# Side chains at the interface of a DarP minibinder

The target is DarP, a dual-action ribosomal maturation protein. The site is a mostly helical surface with both charged and nonpolar patches, and the binder is a three-helix protein of 63 residues.

Target sequence: MRGRDEETGEFRGASRSQQRREALEIFDLGEKLVALTPAQLAKLPVPESLIPHIEESKRITSHIAHKRQLAFLAKHMRREDEQTLAAIRDALDANSDTARREVAAIHRVERWRERLLAEGDVALAELLEAYPAADRQQLRQLVRNAIHERAKNKPPRAYRELFQVLRDLSQEQGLESGDSELEDGESASEDDE

Starting binder: MSLGDEIFENLKIYIARAMNSPNLKEKEVETLKGFYERYKDLFTEEQIKEAKEKLKELESYLQ

Modelled complex:
């Protein structure tokens, strides 16, 4: 009996399995992008280098030419930084109900940051009412530093950190929104059963 | 509610994420500037003003 290399694929399975998974994920991402309507595609942070390939794939009605264009698109996508592909994947999730809620949460964080920079302590006081876990001293310092950075054209370290702090607060308070501001706590008094 | 509004809201999010990136690269800024230029005809004048301000600020943070 001839010894089959049944294990050939297996002994390289972890590395080959990982490479195959990565290649399939990239190809799948390309297919998803091409399947999107122009309106849906317009909402994603796709590099200009990929746009012509995606649009050409959408226009091609021949099955053979379409498959060829998809393979060409996938080849270009494999050359993109993982960070670029990750950004597209994250944005693509925004086309689901979960992603829509995440997008709304991020938008709310950006609005808070804009208000803090424009309104200062007035907005900060409102934030602390909405997000009791917030650190007043930290936020005030970050806002001051961010204003200073912008005025002096410095690297926006505080501006970036402010976003992260606000995002973390929003995510934590989002999980507690059912009982924050006493909105559900008040209505739940009847449901003692 | 309009397509332009949705694209603009997403653009704001992508800019904020890029500004929050630990290592902002020219590629990221170029991608978002291209995104804006590609769809700016769908934006209101107020959205265009805001997008340009945000992108200019983002670009100022390179390196």

All structures and outcomes here are computed; no affinity has been measured. Each mutant carries one binder replacement and is compared with the baseline, the best design so far.

## The start of helix 1

Binder Glu6 packs against target Lys43 and forms a salt bridge with it. Is Glu6 to Gln predicted to improve on the baseline or regress?

Result: A predicted regression. The mutant has no reliable modelled position on the target. Glutamine has a similar shape but no charge, so the missing attraction to Lys43 is the likely cause.

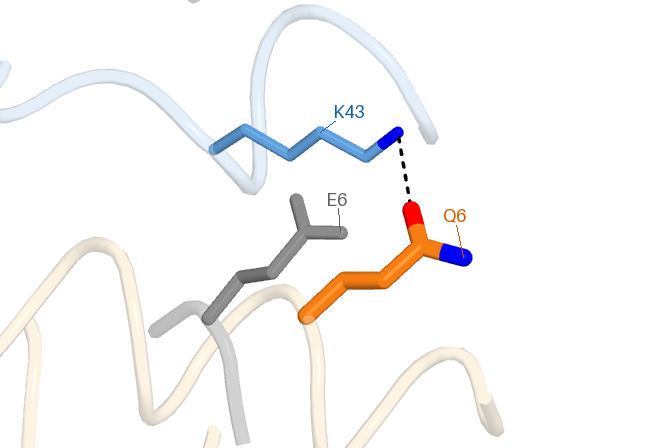
Binder Glu6 to Gln beside target Lys43, with the old side chain gray, the new one orange and target residues blue. Here and below, any dashes link polar atoms that lie close in one sampled model; a bond that most other predictions lack is treated as absent in the text.

Binder Leu3 rests against target Ala39. Is Leu3 to Tyr a predicted upgrade?

Result: No, a large downgrade, with no trustworthy complex. The bigger, more rigid ring may not fit where leucine does.

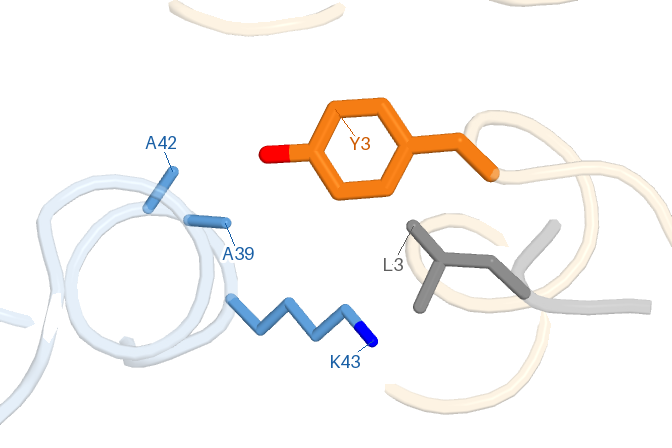
Leu3 to Tyr near target Ala39, Ala42 and Lys43.

## Helix 2 and the loop before it

Binder Arg38 forms salt bridges with target Glu48 and Glu55 and lies against Ile51. Is Arg38 to Ser expected to make the binder stickier?

Result: No, it is expected to be far less sticky, and its placement becomes uncertain. Serine probably lacks the reach and charge that this acidic patch calls for.

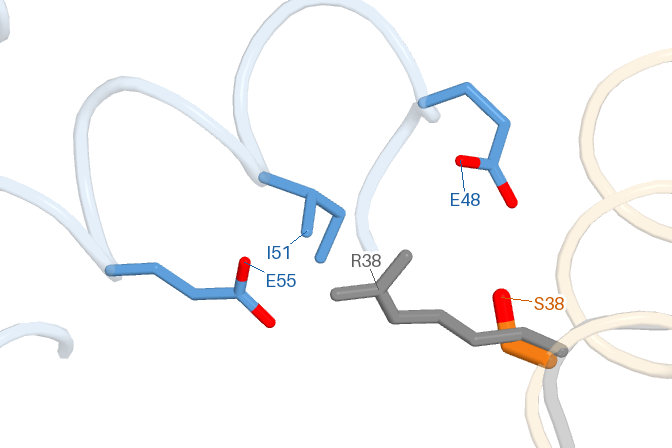
Arg38 to Ser, overlaid on the baseline pose, with target Glu48, Ile51 and Glu55.

Binder Tyr39 packs against target Ala42. What happens to predicted affinity with Tyr39 to Met?

Result: It falls, and no dependable pose emerges. Methionine can also make nonpolar contacts, which suggests that tyrosine supplies something more specific.

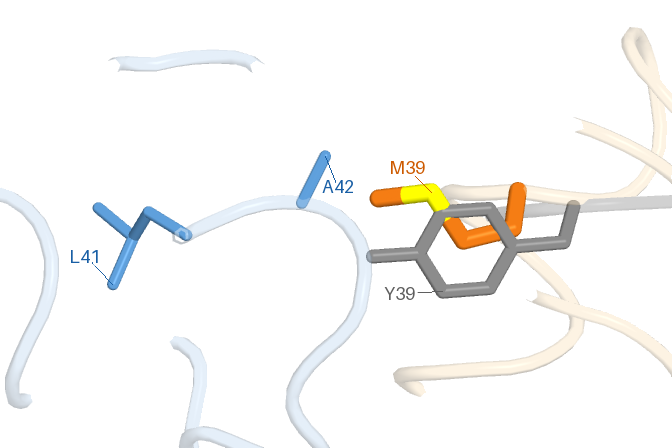
Tyr39 to Met near target Leu41 and Ala42.

Binder Thr31 only grazes target Pro45, Val46 and Pro47. Is it correct that Thr31 to Ser outperforms the baseline in predicted binding?

Result: No, it underperforms by a wide margin and cannot be placed with confidence. Threonine's methyl group may help seat the helix on this nonpolar loop, though such light contact hardly explains so large a drop.

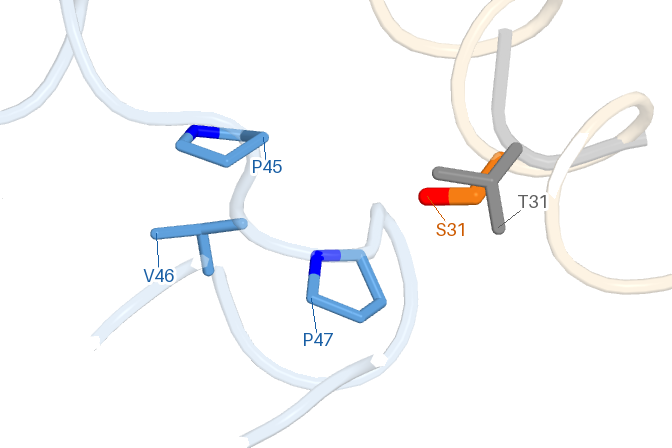
Thr31 to Ser beside target Pro45, Val46 and Pro47.

Binder Lys25, in the loop, brushes target Gln83. For modelled binding, is Lys25 to Ser an improvement or a regression?

Result: A large improvement, and this mutant becomes the baseline. Ser25 hydrogen-bonds to target Asp81, and binder Asn23 gains a backbone hydrogen bond with Gln83. A short polar side chain may let the loop settle closer to the target.

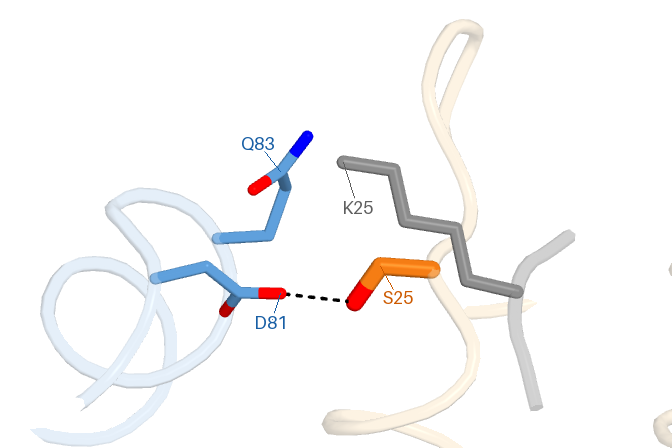
Lys25 to Ser with target Asp81 and Gln83.

Binder Glu28 packs against target Gln83. Does Glu28 to Asp count as a predicted upgrade?

Result: No, it is a steep downgrade, with no reliable pose. Aspartate holds its charge nearer the backbone and generally suits helices less well; either could unsettle this region.

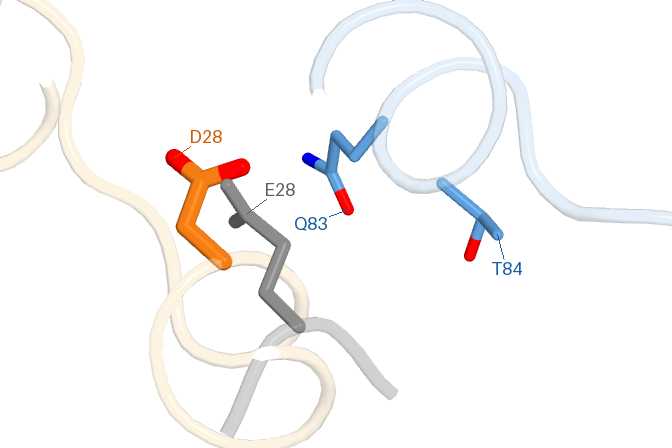
Glu28 to Asp near target Gln83 and Thr84.

In the Ser25 baseline, binder Arg38 still pairs with target Glu48 and Glu55 and contacts Ile51. Is Arg38 to Leu predicted to make the binder stickier?

Result: No, far less sticky in the prediction, which leaves the pose unresolved. Leucine could in principle pack on Ile51, but like serine it cannot form salt bridges, so charge appears important.

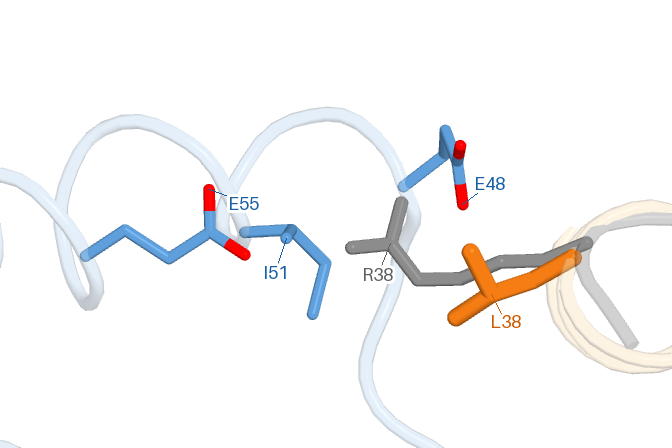
Arg38 to Leu, overlaid on the baseline pose, with target Glu48, Ile51 and Glu55.

Binder Glu28 remains against target Gln83. How does computed affinity respond to Glu28 to Ala?

Result: It holds about steady, and the baseline keeps Glu28. Ala28 still packs on Gln83. That target residue gains hydrogen bonds with binder Ser21 and Ser25 while losing its backbone bond with Asn23. Glutamate's charge and length seem dispensable, so the trouble with aspartate is probably not just its shortness.

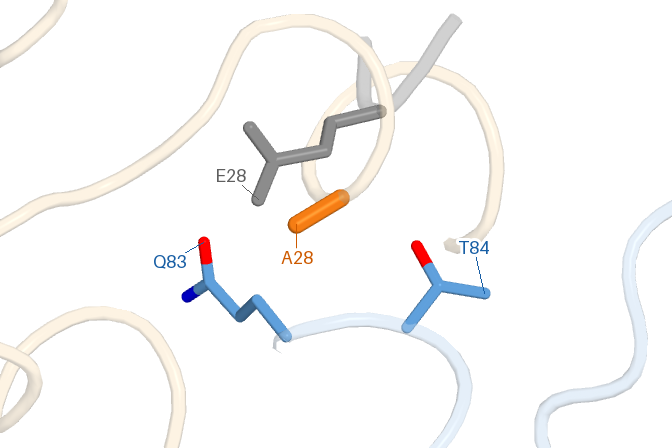
Glu28 to Ala near target Gln83 and Thr84.

Binder Tyr39 sets its ring against target Ala42. Is it fair to say that Tyr39 to Phe beats the baseline in predicted binding?

Result: No, it falls far short and yields no credible complex. Only the hydroxyl is removed, so that group seems to matter, although its contacts with the target do not show why.

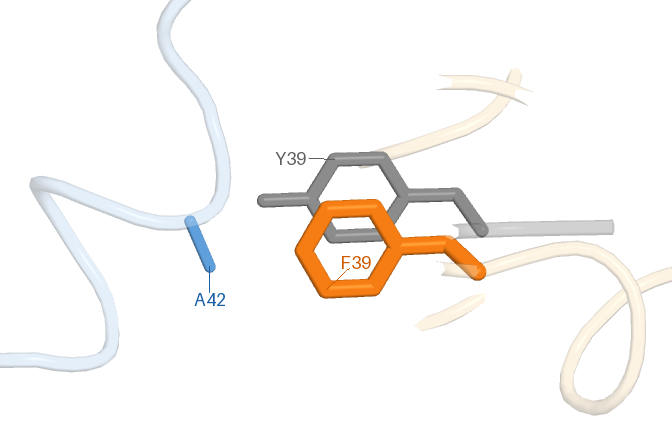
Tyr39 to Phe beside target Ala42.

With binder Tyr39 still packed on target Ala42, is Tyr39 to Ile a predicted improvement or a regression?

Result: A large predicted regression. Ile39 scarcely reaches Ala42, and binder Tyr14 loses its packing on target Lys43 and Leu44. Tyr39 may help hold the neighbouring interface in place, a role none of its substitutes appears to fill.

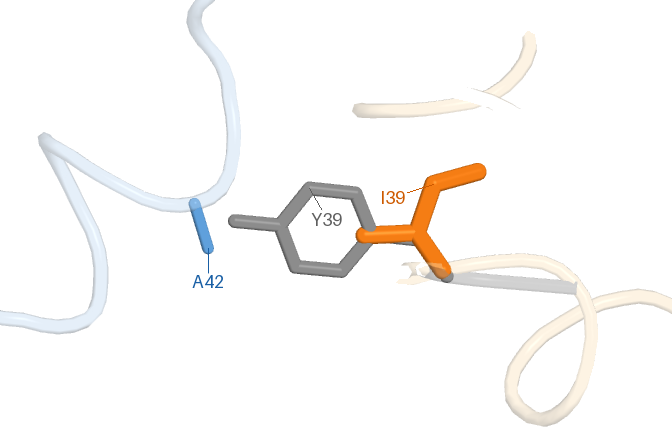
Tyr39 to Ile beside target Ala42, with the old binder overlaid on the new pose.

## The end of helix 1 and helix 3

Binder Asn20 makes only glancing contact with target Phe163, Gln164 and Arg167 in the baseline. Is Asn20 to Tyr a predicted upgrade?

Result: Yes, an upgrade, and the new baseline carries both Ser25 and Tyr20. The tyrosine packs against target Ala105, Ile106, Arg167 and Gln171, hydrogen-bonds to Ser170 and makes a backbone hydrogen bond with Gln171. Elsewhere, binder Arg38 gains packing on target Glu48, while binder Ile13 loses it on target Val103. A large ring with a polar tip probably fills space that asparagine leaves empty.

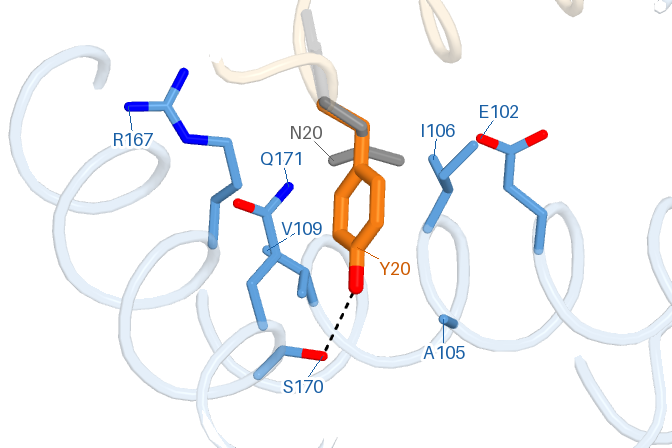
Asn20 to Tyr among target Ala105, Ile106, Arg167, Ser170 and Gln171, with the old binder overlaid on the new pose.

Binder Glu57, on helix 3, forms a salt bridge with target Arg113. Is Glu57 to Trp expected to make the binder stickier?

Result: No, less sticky is the expectation. Trp57 packs on target Pro156, but the salt bridge disappears. Binder Arg17 also loses packing on target Asp90, as does binder Tyr61 on target Phe163. The new contact apparently does not repay these losses.

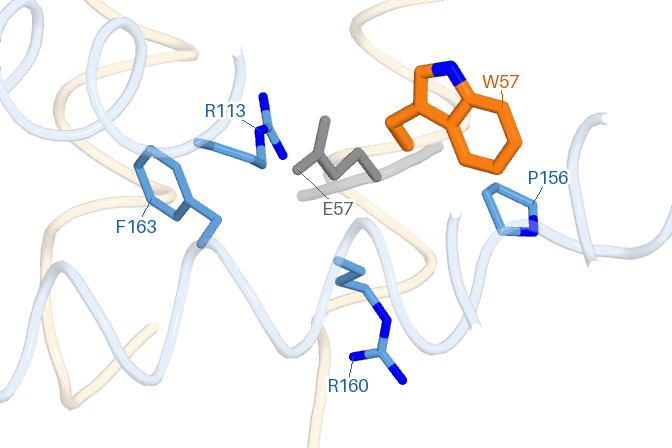
Glu57 to Trp with target Arg113, Pro156, Arg160 and Phe163.

## Contacts with target Gln83 and Lys43

Binder Glu28 also packs on target Gln83 in the Tyr20 baseline. What does Glu28 to Asp do to predicted affinity here?

Result: It falls sharply. Asp28 hydrogen-bonds to Gln83, but the binder shifts. Its Tyr20 leaves target Ala105 for Phe163, and its Arg17 and Met19 lose packing on target Asp90 and Phe163, respectively. New contacts, binder Met19 with target Arg160 and binder Tyr61 with target Pro156, evidently do not compensate. A local hydrogen bond may be worth little if the wider fit suffers.

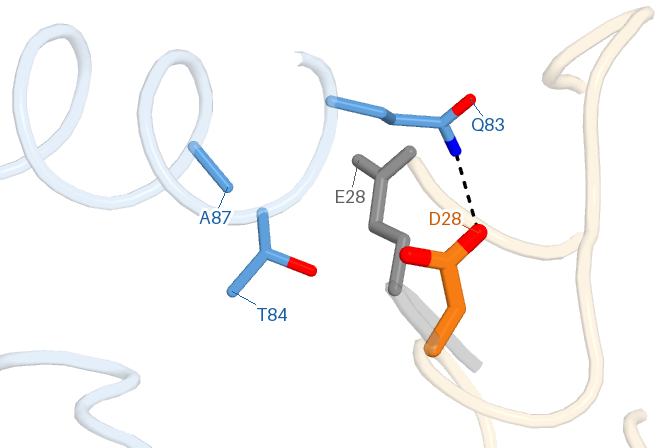
Glu28 to Asp near target Gln83, Thr84 and Ala87.

Binder Asn10 hydrogen-bonds to the backbone of target Lys43. Is it correct that Asn10 to Ile outdoes the baseline in modelled binding?

Result: No, it does far worse, and its placement is unreliable. Isoleucine's side chain cannot make that bond and probably leaves a polar backbone group without a partner.

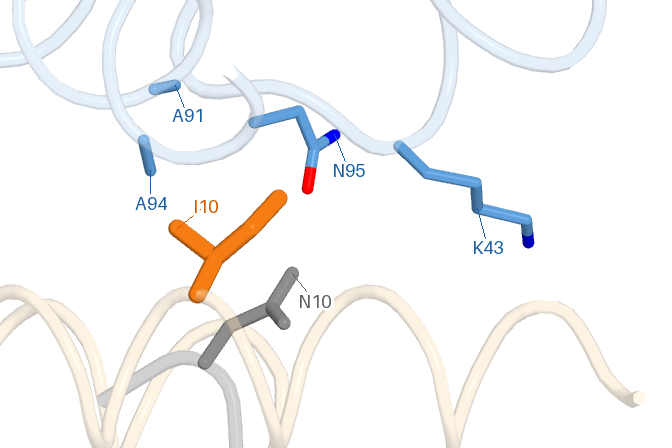
Asn10 to Ile near target Lys43, Ala91, Ala94 and Asn95.

## What DarP wants from a binder

The best design combines Lys25 to Ser with Asn20 to Tyr. Its predicted binding is far better than that of the starting binder, and its interface is modelled with confidence.

Final binder: MSLGDEIFENLKIYIARAMYSPNLSEKEVETLKGFYERYKDLFTEEQIKEAKEKLKELESYLQ

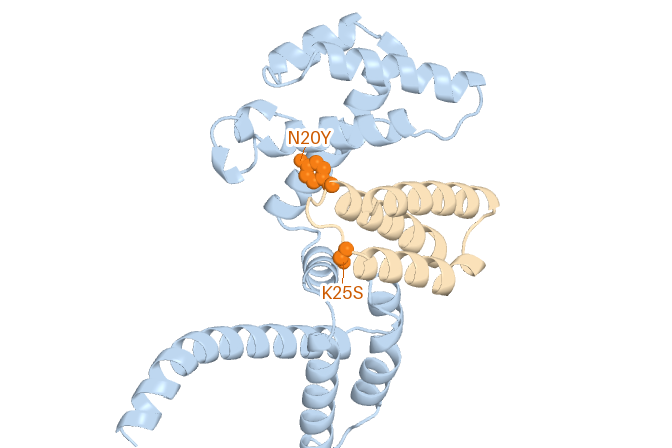
The final complex, with the target pale blue, the binder pale orange and the changed side chains, Tyr20 and Ser25, as orange spheres.

The predictions favor charge pairing at three binder positions: Glu6 with target Lys43, Arg38 with target Glu48 and Glu55, and Glu57 with target Arg113. They also favor Asn10 as a hydrogen-bond partner for the Lys43 backbone, a small polar serine at 25 beside target Asp81, and tyrosine at 20 to pack on target Ala105 and Ile106 and bond to Ser170.

Along target residues 39 to 47, they favor keeping binder Leu3, Thr31 and Tyr39, since even conservative replacements at 31 and 39 are costly. Binder Tyr14 and Phe35 also pack there but are untested. Position 28 accepts glutamate or alanine.

The predictions argue against aspartate at 28, tyrosine at 3, and giving up a salt bridge or hydrogen bond for nonpolar bulk. Both gains come from positions that previously had only slight contact with the target, though Thr31 shows that such a position is not always free to change.